A binder at this site on phosphoribosylamine--glycine ligase from Tepidicaulis has to cover grease without stranding charge. One helical face of the target presents L88, I92, A95, F96 and I99, with R87, D91 and K98 along its rim and a loop around I58 nearby.

The target sequence: MKQFRFYEVEINEIEPRIISLDYGNYLVTADIVRSLLLKIKKDWPGQKVALLSAAEAISNLDKVAYVLEELKASEFICAGGILVRNRLQADIAQAFVKIQVAGAYAQKIFVDKEEALVWLRERLGD

The starting design, a 66-residue minibinder: MSLDYSSKEYNLAKALFSLIEEVLELPNDKDAIKEAKSFFKRNFGIDLTDEQLFKVSRYLIAKARQ

In silico complex, binder last:
């Protein structure tokens, strides 16, 4: 299973075809997301993978969402779980998912990592 | 507000809903807009445009009234 650091982002294949992206306290930008997705496409060629993402700060959510469409992310990403720390953060994150332009792949907000993994495994079996 | 929160989350949510209600009531009040944007950045790490602030505020208010 692959593990590496891109910039300050921890990238780990924590289960077969489930890629954990831990941005830590770094600002998530469209440029970082573009670079990470291109790296994932290169390192898992010919596969669809699922993402489990955690971040503390995000800049310009509209540009980040449009990167997914620009790269045709649905061709190599089947689903994204977004892990947040509590219910209020989940409600806020859900609001932002709902106001974005339709994403390239299914995204869902979780507070519980194990629930996220169950859901991502289901998406991989689709 | 019908959402289940812990005590600390509840106080933060009350402050948030007060700010976004003010923004929606007074959409030309630049100080209210700046305060609400600052609140999102400080407490949730989200850097918003004005347009995003209004969209999110409308969504959260509508959800809370369900």
């Amino acid at each position: 299973m692959k593990q590496f650091r891109f910039y300050e982002v921890e990238i780990n294949e924590i289960e077969p075809r489930i890629i954990s992206l831990d941005y830590g306290n770094y600002l998530v930008t469209a440029d970082i997301v573009r670079s990470l997705l291109l790296k994932i496409k290169k390192d898992w060629p010919g596969q669809k993978v699922a993402l489990l993402s955690a971040a503390e700060a995000i800049s310009n959510l509209d540009k980040v969402a449009y990167v997914l469409e620009e790269l045709k992310a649905s061709e190599f990403i089947c689903a994204g779980g977004i892990l947040v720390r509590n219910r209020l953060q989940a409600d806020i994150a859900q609001a932002f998912v709902k106001i974005q332009v339709a994403g390239a792949y299914a995204q869902k907000i979780f507070v519980d990592k194990e629930e996220a993994l169950v859901w991502l495994r289901e998406r991989l079996g689709d | 507000m019908s959402l289940d929160y812990s005590s600390k989350e509840y106080n933060l949510a009350k402050a948030l809903f007060s700010l976004i209600e003010e923004v929606l009531e007074l959409p030309n009040d630049k100080d209210a807009i700046k305060e609400a944007k600052s609140f999102f950045k400080r407490n949730f790490g989200i850097d918003l445009t004005d347009e995003q602030l209004f969209k999110v505020s409308r969504y959260l208010i509508a959800k809370a009234r369900q």

All structures and binding outcomes here came from computation, not measurement. Each trial changed the parent sequence, meaning the best design so far. Swapped residues belong to the binder, and the partners they touch belong to the target.

Trial 1 made the swap D4A, in a loop where the aspartate grazed R87. The variant was predicted to keep the parent's affinity. Alanine grazed R87 too, suggesting the acid had contributed little. The parent stayed.

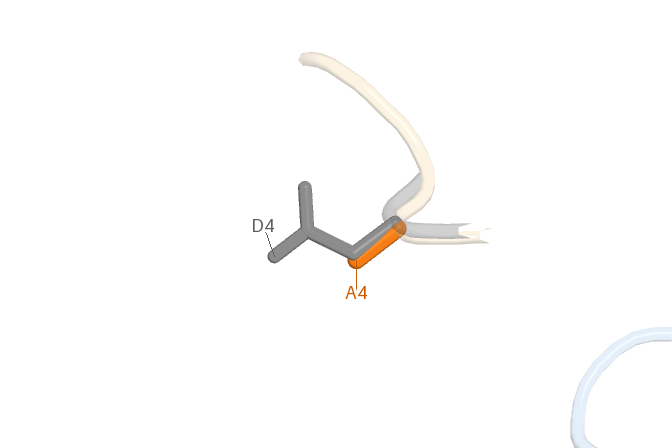
D4A, with no target residue near enough to draw; close-ups show old side chains in gray, new ones in orange and target residues in blue. Each close-up shows one of several predicted models, with close polar atoms joined by dashes; the text counts only contacts that most of the models share.

Trial 2 combined D4E with L60F, whose helix 3 leucine rested against I92 and A95. Binding was expected to decrease, and both were dropped. E4 formed a salt bridge with R87 but approached the like-charged D91, while F60 also reached D91 and binder A13 and V56 lost hydrophobic contacts. Repulsion or crowding could have been responsible.

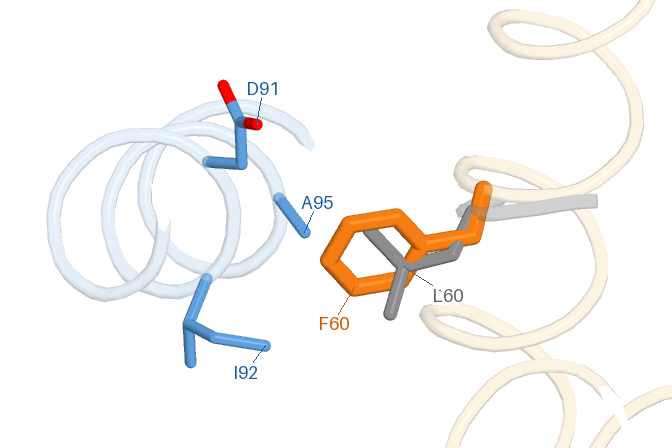
L60F beside target D91, I92 and A95.

Trial 3 tried Y5F, E9A and L60I. Y5 lay against R87 and L88 and hydrogen-bonded to D91, E9 touched N86, L88 and the R87 backbone, and L60 met I92 and A95. This binder was modelled as binding far more weakly and was discarded. It had no reliable placement, though removing two hydrogen-bonding groups was a plausible cause.

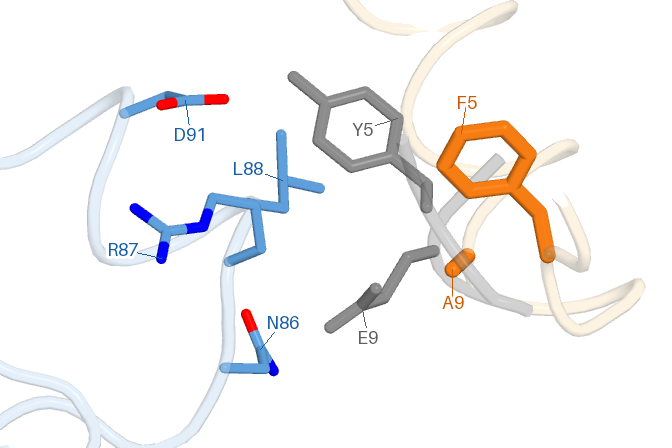
Y5F and E9A overlaid on the parent's pose, with target N86, R87, L88 and D91.

Trial 4 paired Y5E, at that same tyrosine, with G45M and D47E, loop positions whose backbones hydrogen-bonded to I58. The variant was predicted to lose affinity, so the parent stood. M45 touched A57, but both backbone bonds disappeared and neither glutamate held a contact. Either loss might have mattered.

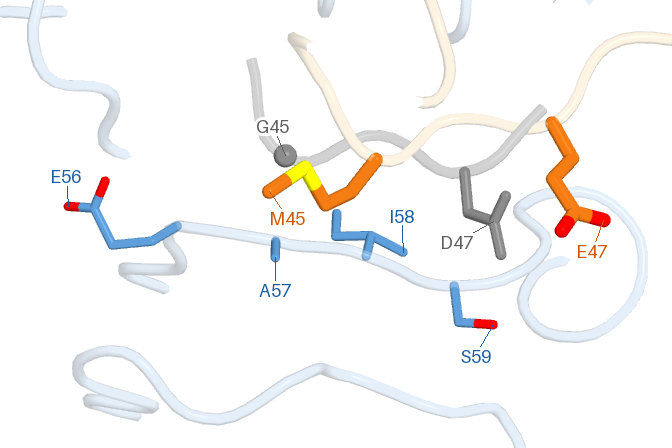
G45M and D47E near target E56, A57, I58 and S59.

Trial 5 made S7G, at a loop serine with no lasting target contact. Binding was expected to increase, and this became the parent sequence. Glycine made no contact either, but binder V56 gained A95, L60 gained D91 and L3 left D91. A more flexible loop may have let the binder settle differently.

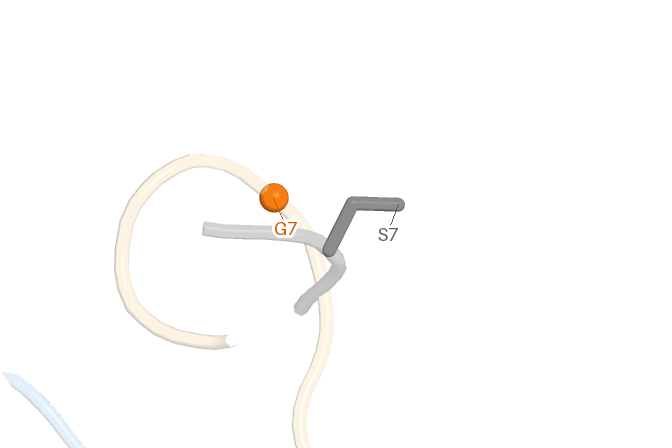
S7G, with no target residue near enough to draw.

Trial 6 brought D47E, L48V and Y59E. D47 skimmed I58, S59 and L61, L48 leaned on F96, and Y59, in helix 3, covered Q94, A95 and K98. This binder was computed to bind more strongly, and all three swaps were carried forward. E47 met S59, V48 kept F96, and E59 lay against A95 and the oppositely charged K98. Binder F40 shifted from I92 to F96. No single swap could claim the gain.

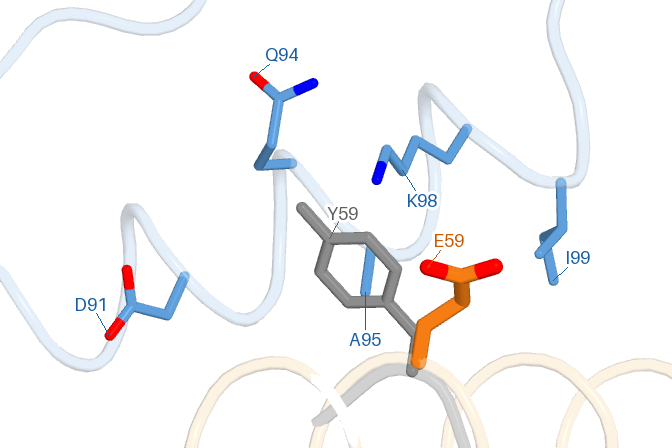
Y59E among target D91, Q94, A95, K98 and I99.

Trial 7 combined E25K, away from the interface in helix 1, with E47D, where glutamate touched S59. Predicted affinity held about level, leaving the parent in place. K25 touched nothing on the target, and D47 bonded backbone to backbone with I58. Either acid seemed acceptable there.

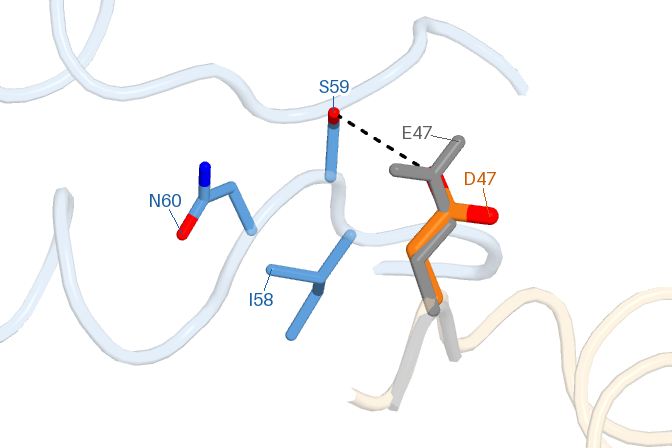
E47D beside target I58, S59 and N60.

Trial 8 tried D4N, Y5L and Q52Y. D4 now had a salt bridge and backbone hydrogen bond to R87, Y5 still engaged R87, L88 and D91, and Q52 hydrogen-bonded to D62 and touched I99. Binding was expected to fall sharply, and the swaps were abandoned. No dependable complex emerged, perhaps because three polar anchors had changed together.

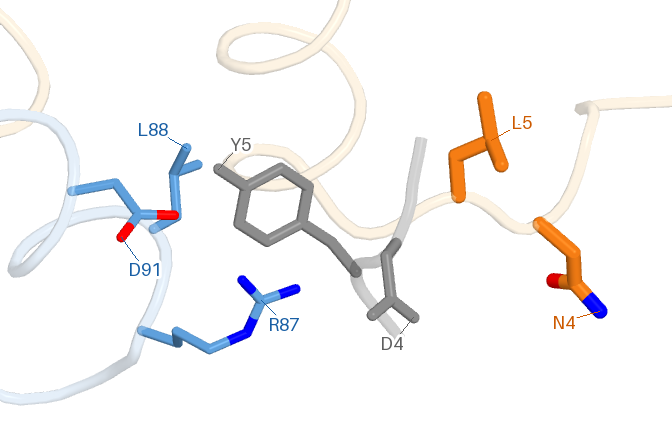
Y5L and D4N overlaid on the parent's pose, with target R87, L88 and D91.

Trial 9 made L3K, at a loop residue by then off the target, and K55R, at a helix 3 lysine resting on I99. This binder was modelled as binding more strongly and became the parent sequence. K3 only brushed D91. R55 kept I99, hydrogen-bonded to its backbone and formed a salt bridge with D62. Arginine's broad guanidinium group can serve several partners, making it the likelier contributor, although it was not tested alone.

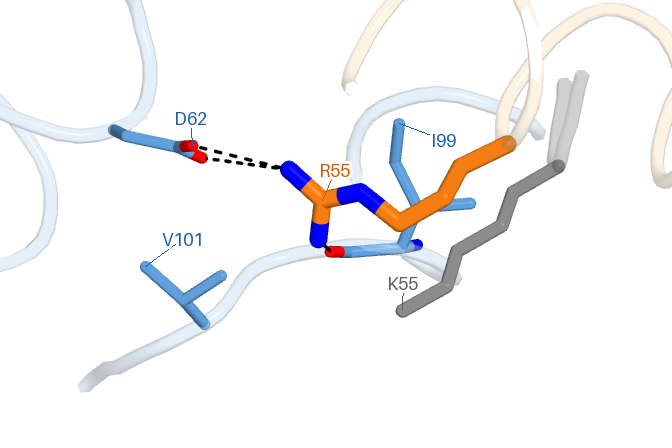
K55R with target D62, I99 and V101.

Trial 10 tried R55K, at that arginine, and E59D, where glutamate lay against A95 and K98 and formed a salt bridge with the latter. The variant was predicted to lose affinity and was set aside. K55 kept only its nonpolar contact with I99. D59 retained A95 and the salt bridge but no longer lay along K98. Both swaps preserved charge, so reach and hydrogen bonding probably mattered.

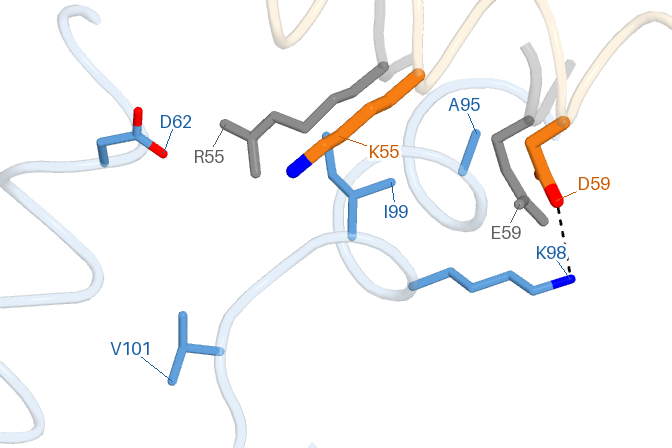
E59D and R55K with target D62, A95, K98, I99 and V101.

Trial 11 made L26F, in a loop clear of the target. Binding was expected to stay level, and the parent was retained. The ring found no partner either, and a new contact between binder E59 and I99 brought no evident benefit.

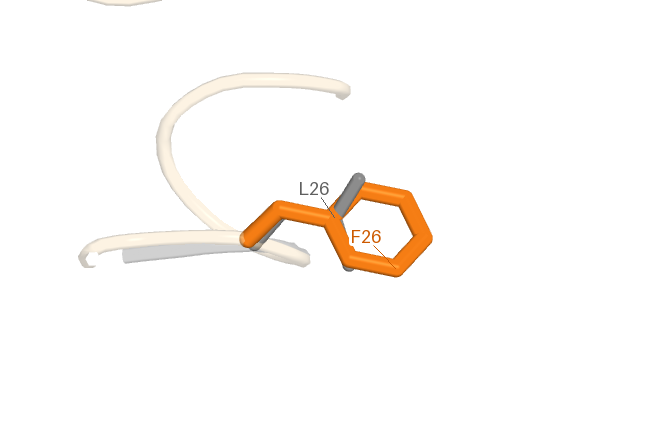
L26F, with no target residue near enough to draw.

Trial 12 combined Y5W, at the tyrosine bonded to D91, with L12V and F40A, helical positions touching L88 and F96 respectively. This binder was computed to bind far more weakly and was dropped. Its position was uncertain. Shrinking two hydrophobic residues while enlarging the ring could have spoiled the fit or the fold.

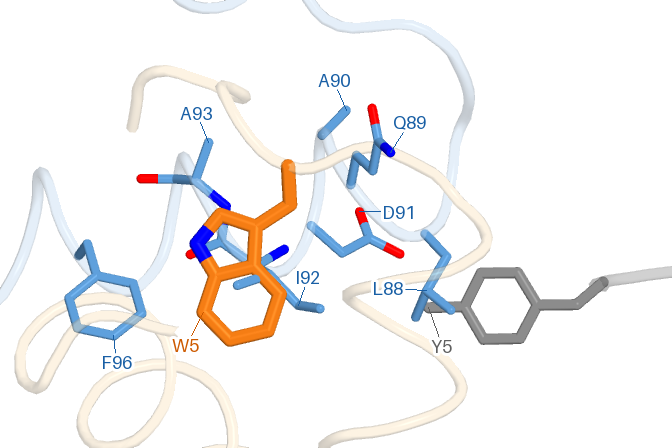
Y5W overlaid on the parent's pose, with target residues including L88, D91, I92 and F96.

Trial 13 paired Y5L, again replacing the partner of R87, L88 and D91, with E9I, where glutamate touched N86. The variant was predicted to lose much of its affinity, so the parent remained. I9 touched N86 and L88, but L5 held nothing. The lost tyrosine contacts looked the likelier cause.

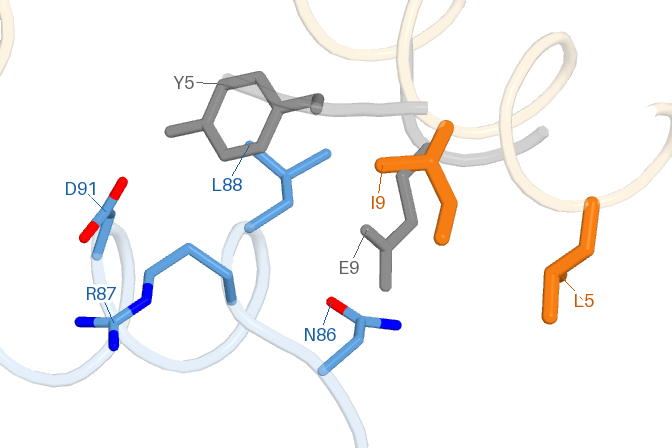
E9I and Y5L with target N86, R87, L88 and D91.

Trial 14 joined Y5I, at the same tyrosine, to G45M and K63E. G45 bonded to the I58 backbone, and K63 grazed Q94. Binding was expected to decrease steeply, and none was kept. M45 preserved the backbone bond and added A57, and E63 formed a salt bridge with K98. However, I5 lost hold of the target and binder R55 lost its bridge to D62, which apparently outweighed those additions.

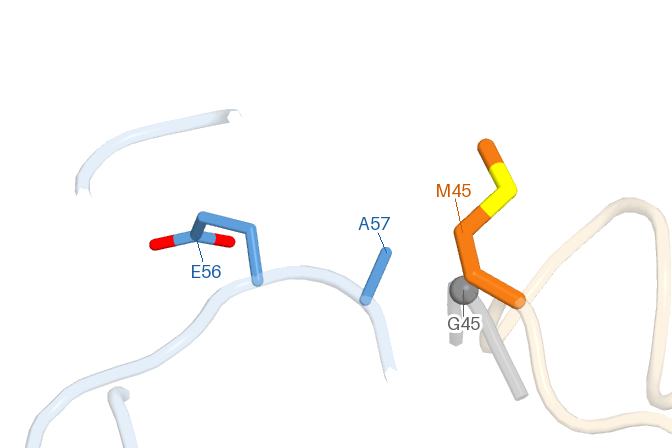
G45M beside target E56 and A57.

Trial 15 tried Y5F, E59L and L60Y, changing the residues that bonded to D91, paired with K98, and rested on I92 and A95, respectively. This binder was modelled as binding far more weakly and was rejected. With no trustworthy placement, the missing hydroxyl, missing charge and added bulk all remained suspects.

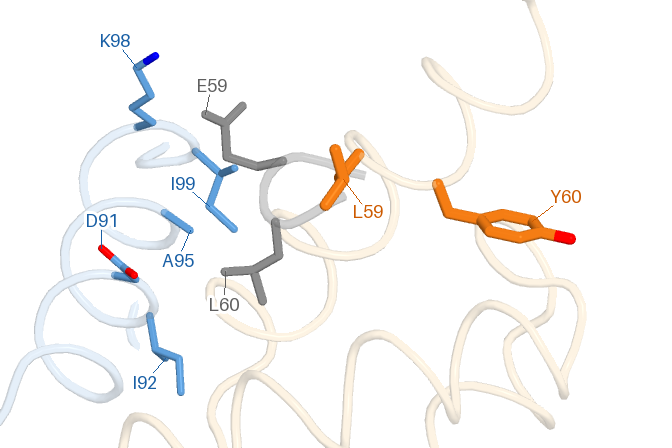
E59L and L60Y overlaid on the parent's pose, with target D91, I92, A95, K98 and I99.

Trial 16 made K30E, at a helix 2 lysine without a stable target contact. The variant was predicted to keep the parent's affinity and was not adopted. Glutamate stayed clear too, which probably explained the indifference to charge.

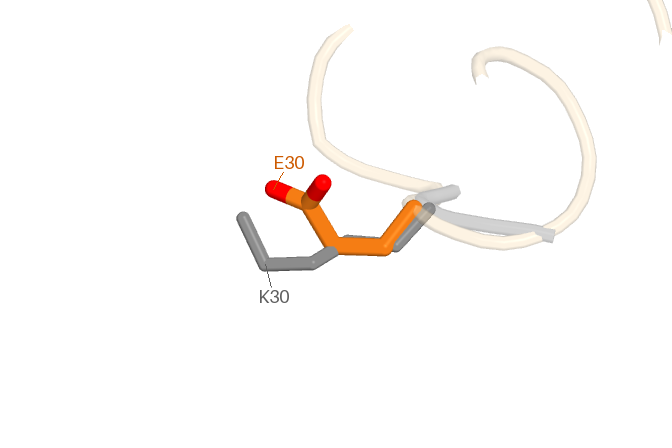
K30E, with no target residue near enough to draw.

Trial 17 made E59Y, replacing the glutamate that touched A95 and paired with K98. Binding was expected to stay about level, and the parent stayed. Tyrosine covered A95, K98 and I99, while binder E47 gained a backbone bond to N60. These contacts may have offset the lost salt bridge.

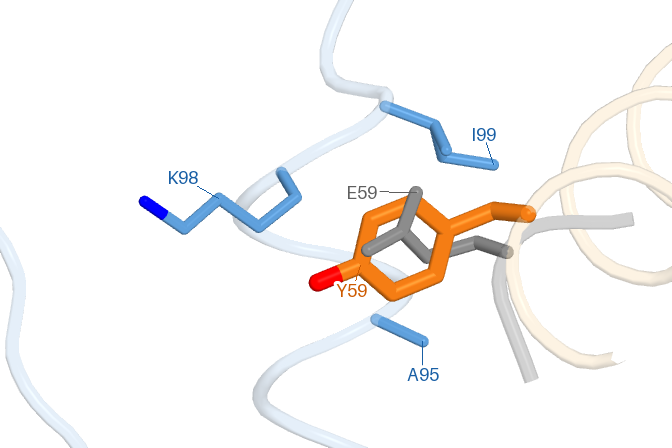
E59Y with target A95, K98 and I99.

The best design came from trial 9, carrying L3K, S7G, D47E, L48V, K55R and Y59E. It was predicted to bind far better than the start, with a confidently modelled interface.

The final sequence: MSKDYSGKEYNLAKALFSLIEEVLELPNDKDAIKEAKSFFKRNFGIEVTDEQLFRVSRELIAKARQ

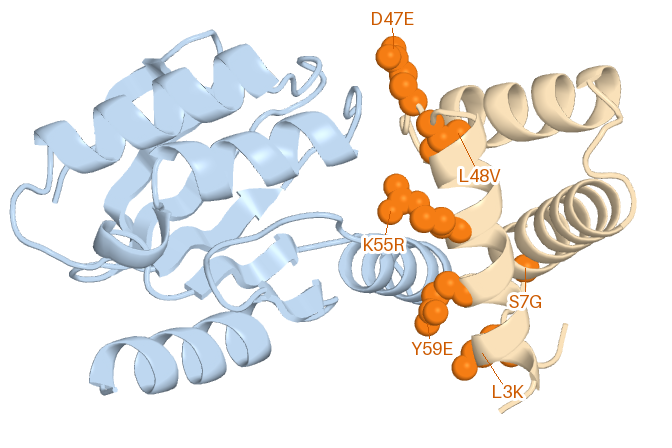
The final complex, with the target pale blue, the binder pale orange and side chains changed from the start as orange spheres.

The predictions favored a hydrophobic center with well-placed polar edges. Binder L12, A13, L16 and F44 covered target L88 and I92, while F40, I46, V48, V56 and L60 covered the stretch from I92 to I99. The loop at binder positions 45 and 47 held target I58 through its backbone, with either acid tolerated at 47 and glycine favored at the noncontacting position 7.

At the edges, the predictions favored tyrosine at binder position 5, reaching target R87, L88 and D91, and arginine at 55, linking target D62 and I99. Position 59 accepted glutamate or tyrosine, both long enough to lie along target K98. Replacing Y5 or L60, shortening the side chains at 55 and 59, and shrinking L12 and F40 always accompanied weaker predicted binding. Those swaps all came in combinations, so they are best avoided without blaming any one of them alone.